# Substitutions in a nanobody against a PaaI family thioesterase

A histidine on a β-strand, set among charged and aliphatic side chains, marks the site considered here on a PaaI family thioesterase from Pseudooceanicola. The binder is a nanobody (VHH).

Target sequence: MLGGGDAEPDGAHMAEDTADTLMHPPGEGWAPVDDTGFIGHVGPLWQRQDKDGVPILAFTSDEHHRNSNGVVQGGMLMTLADRGMGRMARHEVQGPVATVSFSYDFMAAAPIGRFIELHPRIAKRTGSLLFMESVLISDGEVLGRAHGVWKKLRTVPVEGYGNKPI

Starting nanobody: QVQLVESGGGLVQPGGSLRLSCVASGFTGNNLLDNWFRQAPGKEREFVAGVLKIGGSLYYADSVKGRFTVSRDDAKNTVYLQMNSLKPEDTGVYYCKRQRIFTDDGLWGQGTQVTVSS

The predicted pose of the binder on its target:
Amino acid sequence: MLGGGDAEPDGAHMAEDTADTLMHPPGEGWAPVDDTGFIGHVGPLWQRQDKDGVPILAFTSDEHHRNSNGVVQGGMLMTLADRGMGRMARHEVQGPVATVSFSYDFMAAAPIGRFIELHPRIAKRTGSLLFMESVLISDGEVLGRAHGVWKKLRTVPVEGYGNKPI
Amino acid sequence: QVQLVESGGGLVQPGGSLRLSCVASGFTGNNLLDNWFRQAPGKEREFVAGVLKIGGSLYYADSVKGRFTVSRDDAKNTVYLQMNSLKPEDTGVYYCKRQRIFTDDGLWGQGTQVTVSS
């Protein structure tokens, strides 16, 4: 576990770093996720497709993600994994999906100030169920792994969120 | 026998270039993460650069961004680290590591020495 956060105590410096860092895309191909509800509070998130067309989600960890141990709050890592696996499931079925089950293994501490990517895959698809897996990677390190089950829905997308999964 | 073998290290002047190779005999698949680490005398091993085979994502430590490039040649089961604008601080033993990202198995190479000195 990484000890202590690398957060600065000065509020002016913290605000400046947070605003500039979070507004700049982390590199080529990354675009902001246009999500305003819960994700708007814990984001911003970034999205791209890898060269195989797999949707990758990511975020840069910052002070608003920090837990009392000085690293990224575990719930944020779980949020990234849930959203990323769900987004891939939605792409696969071309429609809305819902999370049926979700499990996450915390394998390494996630530092503040790092770009953290969620790489999902479909382990198996049956009729209306998708068995999903994913890994969180930052700077070549696997921080955690997740798996779960998503279900294809017949309901229309929730108004105000576009065609986003639940 | 499954193993990783690094090569391409040596002595180079500051500002010079080297290209490291990591040749794998076996340990194949799609869900591979190939990383380069380095270790200077008296210091802990540190991450340098990495590539995720599926999707091609690239990772770089801040200290090497813009100077180093990692790449793969799947036909040769080889991972490369192109090191440009080398500095004395880049001196160390460079190791490649390959791991499967959905299981706990991985493999380290033996290392290759890089020395940046006048």

All structures and binding changes come from computational prediction, and none is measured. Numbering runs sequentially along each chain and follows no antibody scheme. Substitutions are always in the binder, and each mutant is compared with its parent, the best design up to that point.

## 1. Positions 52 and 99

L to S at position 52 (CDR2) replaces a leucine resting on target H119, and Q to M at position 99 (CDR3) replaces a glutamine grazing target V142. The prediction flags a possible large affinity loss. No reliable pose emerges, so the cause is unclear, although serine offers much less nonpolar surface than leucine.

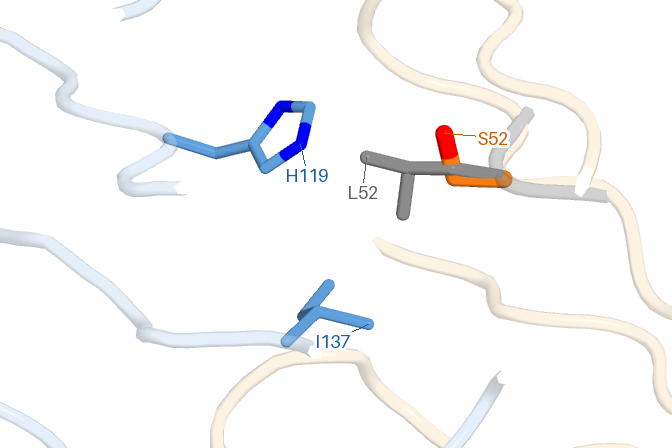
L to S at position 52, overlaid on the parent's pose, with the old side chain gray, the new one orange, and target H119 and I137 blue. Only one of the repeated predictions is pictured each time, with dashes for its possible hydrogen bonds; the text goes by what most predictions agree on, which may be fewer bonds.

## 2. Positions 55 and 102

This mutant combines G to R at position 55 (CDR2) with F to Q at position 102 (CDR3). The glycine backbone hydrogen-bonds to target K51 and D52, while the phenylalanine lies across target R121, E133, S134 and V135. Predicted affinity declines sharply, and the binder cannot be placed with confidence. Arginine may disturb the glycine's backbone geometry, or glutamine may poorly replace a flat ring.

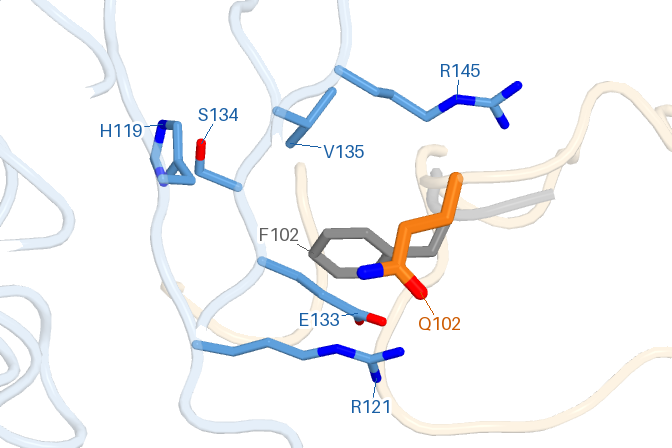
F to Q at position 102, overlaid on the parent's pose, with target R121, E133, S134 and V135.

## 3. Positions 54 and 102

I to P at position 54 alters a CDR2 residue brushing target D50 and D52, and F to W at position 102 enlarges the ring on target R121, E133, S134 and V135. The binder bearing both is predicted to engage the target more tightly and becomes the parent. Both positions keep their partners. Tryptophan may cover its patch more fully, and proline may stiffen the loop, but neither effect is isolated.

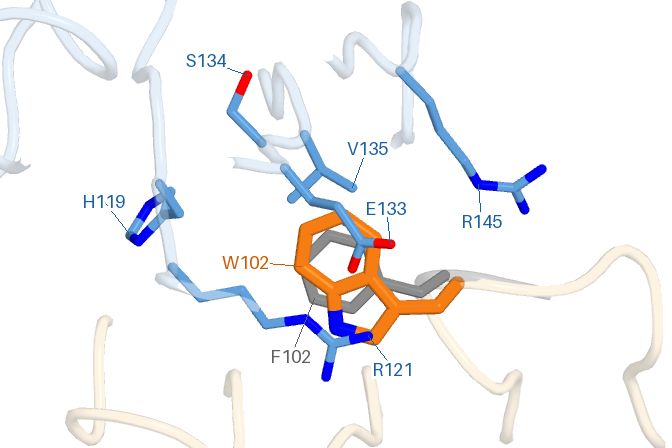
F to W at position 102, with target R121, E133, S134, V135 and R145.

## 4. Positions 30, 52 and 104

The substitutions are N to D at position 30 (CDR1), L to A at position 52 and D to L at position 104 (CDR3). N30 has no stable contact, L52 lies against target H119 and I137, and D104 forms a salt bridge with target R145. In silico, affinity falls far below the parent's.

L104 meets target M107 and V142, but A52 loses contact. Binder G55 and I101 also lose backbone hydrogen bonds, despite new polar contacts elsewhere. Alanine may be too short to keep CDR2 seated.

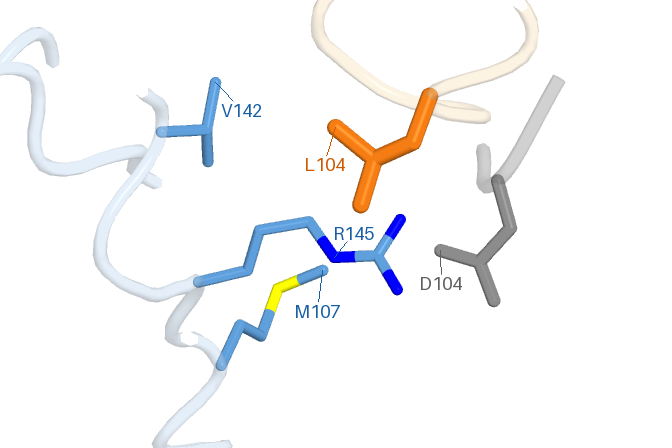
D to L at position 104, with target M107, V142 and R145.

## 5. Positions 52 and 59

L to I at position 52 reshapes the side chain on target H119 and I137. Y to I at position 59 (CDR2) removes a tyrosine that hydrogen-bonds to target E117 and H119 and leans on I137. The pair is flagged for a large predicted affinity loss.

I52 retains leucine's partners, I59 only skims target E117 and I137, and binder N31 gains a hydrogen bond to target R121. β-branching may fit poorly at either position.

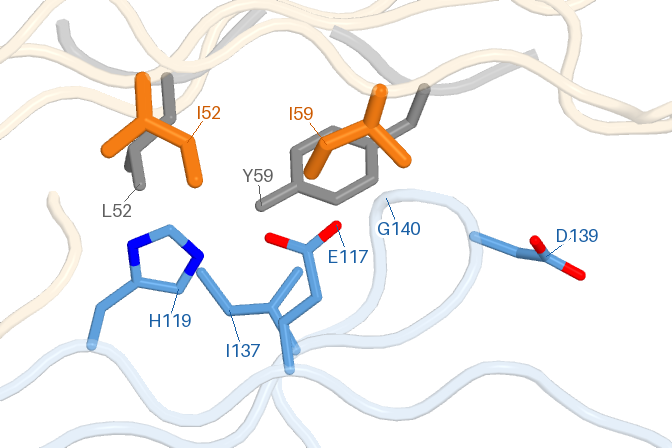
Y to I at position 59 and L to I at position 52, with target E117, H119 and I137.

## 6. Positions 55 and 104

G to D at position 55 changes the glycine bonded to target K51 and D52, and D to W at position 104 removes the charge paired with target R145. For this mutant, computed affinity declines steeply, with no dependable pose. An aspartate near target D50 and D52 could be repelled, and the bulky tryptophan may also contribute.

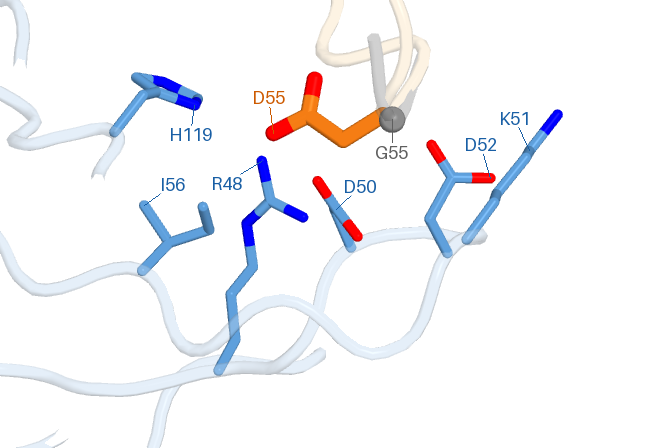
G to D at position 55, overlaid on the parent's pose, with target D50, K51 and D52.

## 7. Positions 30 and 106

N to D at position 30 and G to Y at position 106 (CDR3) change residues with no persistent target contact. The mutant is predicted to bind more tightly than the parent and is carried forward. Neither new residue makes a steady contact, so the interface does not explain the gain.

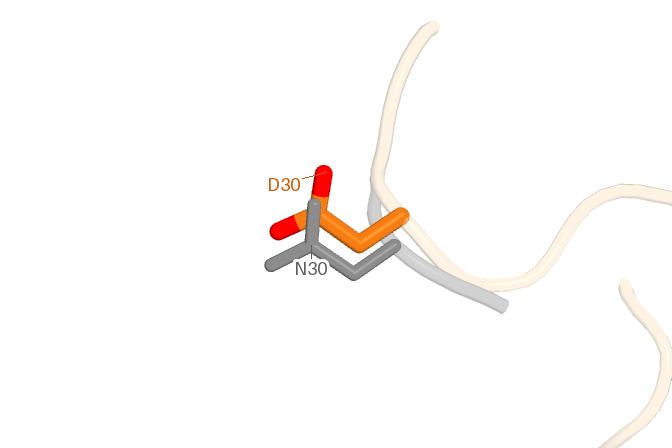
N to D at position 30, with no target residue near enough to draw.

## 8. Positions 31, 35 and 104

In CDR1, N to D at position 31 alters a light contact with target R121, and N to S at position 35 shortens a residue hydrogen-bonded to the target G140 backbone. D to L at position 104 removes the salt bridge to target R145. In silico, affinity is about on par with the parent, which is retained.

D31 loses contact, S35 keeps the hydrogen bond, and L104 lies against target M107, V142 and R145. This packing, with binder L33 reaching target I137, may offset the lost salt bridge and two lost backbone bonds to R145.

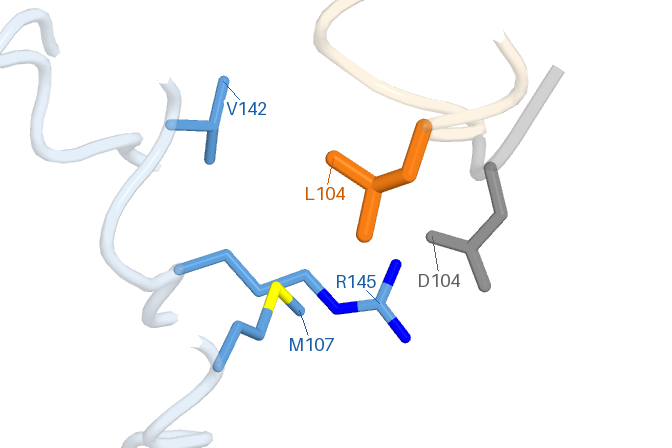
D to L at position 104, with target M107, V142 and R145.

## 9. Positions 33, 35 and 59

L to F at position 33 and N to L at position 35 change CDR1 residues touching target G140. Y to H at position 59 replaces the ring bonded to target E117 and H119. The calculation flags a possible large drop in affinity.

F33 adds target I137, L35 touches G140 without a hydrogen bond, and H59 makes only glancing contacts. Extra bulk near G140 may be unfavorable, particularly if it covers an unpaired backbone group.

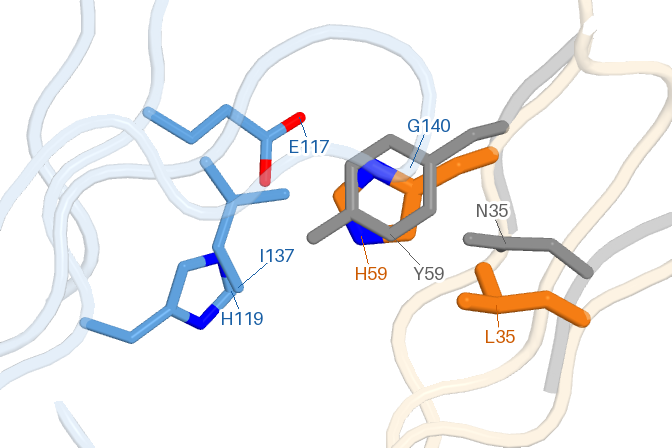
Y to H at position 59 and N to L at position 35, with target E117, H119, I137 and G140.

## 10. Positions 35, 59 and 103

The substitutions are N to S at position 35, Y to S at position 59 and T to S at position 103 (CDR3). N35 hydrogen-bonds to target G140, Y59 to target E117 and H119, and the T103 backbone to target R145. Predicted affinity improves, and this mutant becomes the parent.

S103 keeps the backbone bond, S35 merely grazes G140, and S59 has no stable contact, so the tyrosine's hydrogen bonds appear dispensable. Binder L33 gains target I137 and E141, and binder Q99 settles on target V142. Smaller side chains may let these neighbors pack more closely.

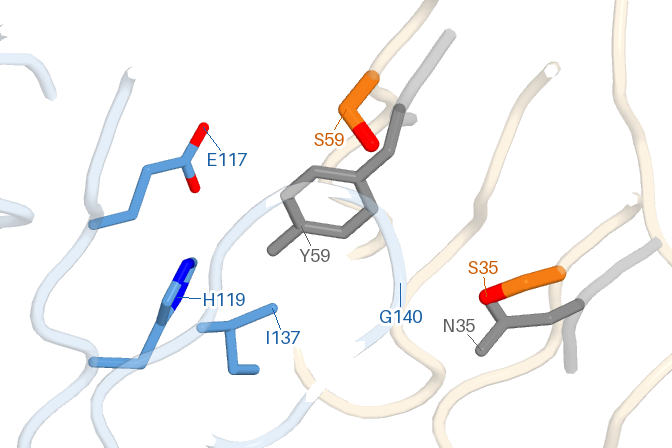
Y to S at position 59 and N to S at position 35, with target E117, H119, I137 and G140.

## 11. Positions 30, 54 and 102

D to N at position 30, P to S at position 54 and W to F at position 102 come together. D30 has no steady partner, P54 brushes target D50 and D52, and W102 covers target R121, E133, S134 and R145. This binder is expected to engage the target far less tightly than the parent does.

Contacts at positions 30 and 54 are unchanged, while F102 trades R145 for V135. Binder L33, L52 and Q99 each lose a packing contact, suggesting that tryptophan, proline or both help seat the wider interface.

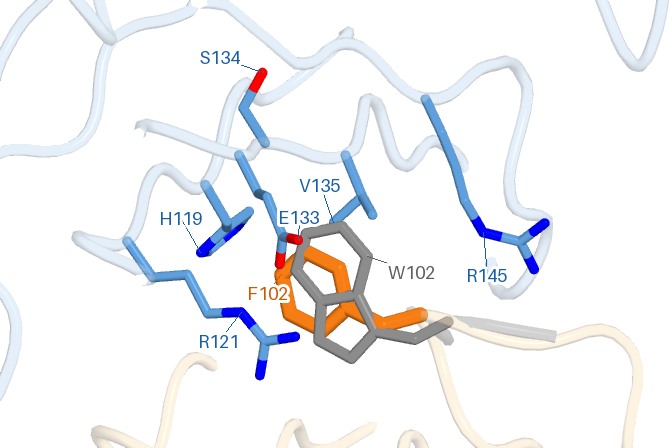
W to F at position 102, with target R121, E133, S134, V135 and R145.

## 12. Positions 59 and 104

S to Y at position 59 replaces a serine without stable contacts, and D to L at position 104 removes the partner of target R145. In silico, affinity declines relative to the parent.

Y59 regains its bonds to target E117 and H119, and binder S35 bonds to target G140. L104 rests on target M107 and R145, but binder S103 loses its backbone bond to R145. The added contacts apparently fail to compensate for the losses at this arginine.

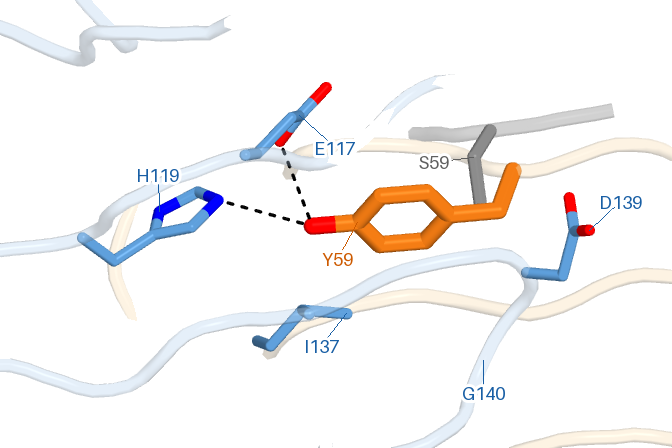
S to Y at position 59, with target E117, H119 and I137.

## 13. Positions 31 and 57

N to Q at position 31 lengthens a residue skimming target R121, and S to D at position 57 (CDR2) replaces a serine hydrogen-bonded to target R48. The prediction flags a possible large affinity loss.

Q31 still only skims R121. D57 forms a salt bridge with R48 and touches target H119, but also sits near target E117. Repulsion between the two carboxylates plausibly outweighs the new bridge.

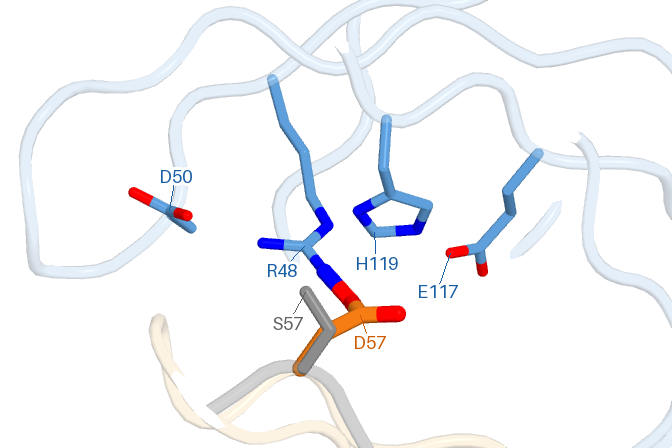
S to D at position 57, with target R48, D50, E117 and H119.

## 14. Positions 103 and 104

S to T at position 103 and D to L at position 104 alter residues that hold target R145 by a backbone hydrogen bond and a salt bridge, respectively. For this mutant, modelled affinity declines.

T103 loses contact, while L104 meets target M107, V142 and R145. At target E141, a salt bridge from binder K97 appears and packing by binder L33 disappears. Nonpolar contact seems at best an even trade for the polar hold on R145, and in this parent a poorer one.

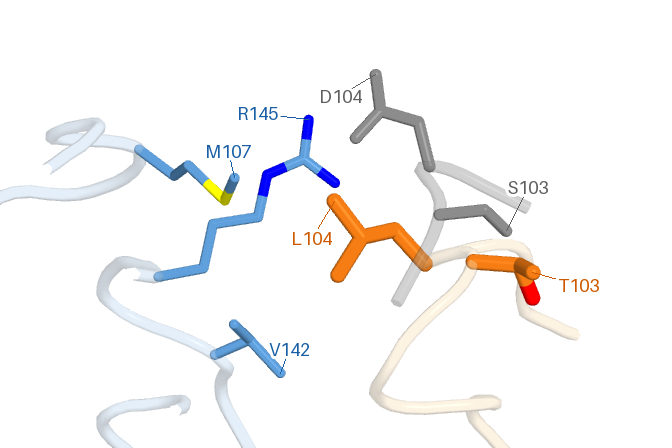
D to L at position 104 and S to T at position 103, with target M107, V142 and R145.

## 15. Positions 52 and 59

L to A at position 52 trims the leucine on target H119 and I137, and S to Y at position 59 replaces a serine with no steady partner. The binder bearing both is predicted to engage far less tightly and has no trustworthy pose. Since earlier parents accommodate Y59, lost leucine packing is the likelier cause.

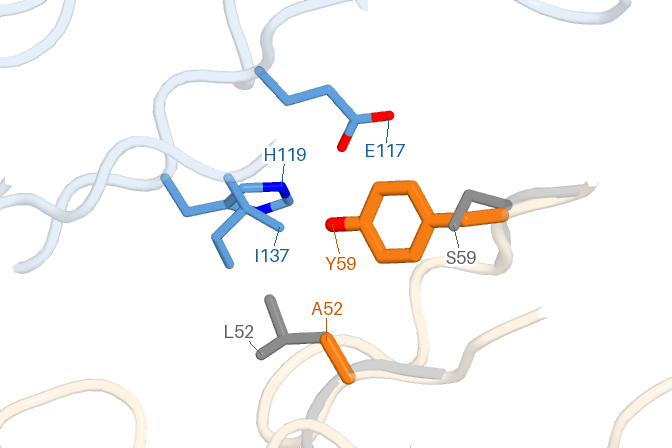
S to Y at position 59 and L to A at position 52, overlaid on the parent's pose, with target E117, H119 and I137.

## 16. Positions 99 and 102

Q to L at position 99 changes the residue against target V142, and W to Y at position 102 shrinks the ring on target R121, E133, S134 and R145. In silico, affinity drops far below the parent's. The pose shifts, neither new residue holds a contact, and binder S103 loses its bond to R145. One or both of the replaced residues probably anchor CDR3.

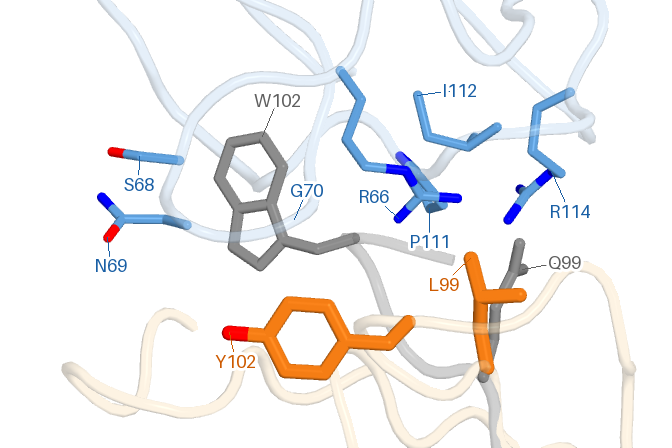
W to Y at position 102 and Q to L at position 99, with the parent overlaid on the mutant's pose beside target R66, N69, I112 and R114.

## 17. Positions 55 and 57

G to M at position 55 and S to G at position 57 change residues hydrogen-bonded to the target, the first to K51 and D52 and the second to R48. The pair is flagged for a large predicted affinity loss. These bonds all disappear, with M55 lying on target H119 and G57 making no stable contact. The loop may need glycine at position 55 to present its backbone, though the lost serine hydroxyl could also matter.

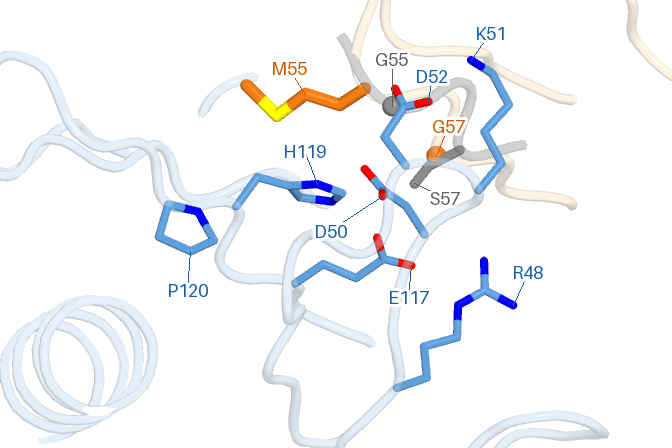
G to M at position 55 and S to G at position 57, with target R48, K51, D52 and H119.

## The best design and what the target favors

Mutant 10 is the best overall, with a confidently modelled interface and far better predicted binding than the start. It carries P54 and W102 from mutant 3, D30 and Y106 from mutant 7, and its own S35, S59 and S103.

Final nanobody: QVQLVESGGGLVQPGGSLRLSCVASGFTGDNLLDSWFRQAPGKEREFVAGVLKPGGSLSYADSVKGRFTVSRDDAKNTVYLQMNSLKPEDTGVYYCKRQRIWSDDYLWGQGTQVTVSS

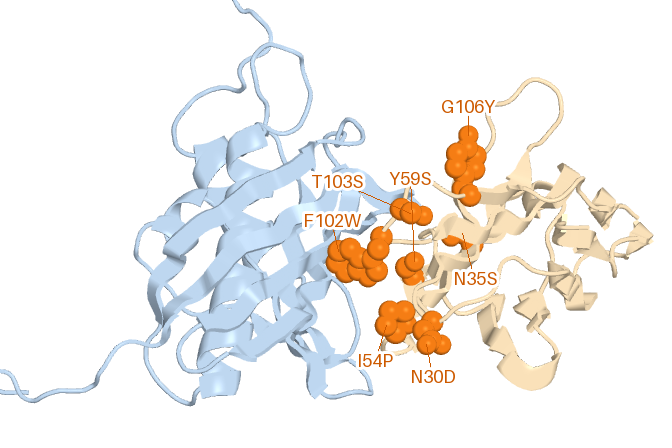
The final complex, with the target pale blue, the binder pale orange and side chains that differ from the start as orange spheres.

Because every mutant combines substitutions, preferences at single positions are inferences. In CDR3, the predictions favor tryptophan at position 102, spread over target R121, E133, S134 and R145. They also favor holding R145 through the backbone of position 103 and an aspartate at 104, with binder Q99 against target V142. In CDR2, they favor leucine at 52 on target H119 and I137, glycine at 55 beside target K51 and D52, and a small, neutral hydrogen-bonding residue at 57 for target R48. Binder L33, F37 and F47 cover the target's G140 loop, and serine suffices at positions 35 and 59.

The predictions disfavor shortening position 52, adding a side chain at 55, placing negative charge at 57 near target E117, and shrinking the ring at 102. Added hydrogen bonds or salt bridges are no guarantee of better predicted binding at this site.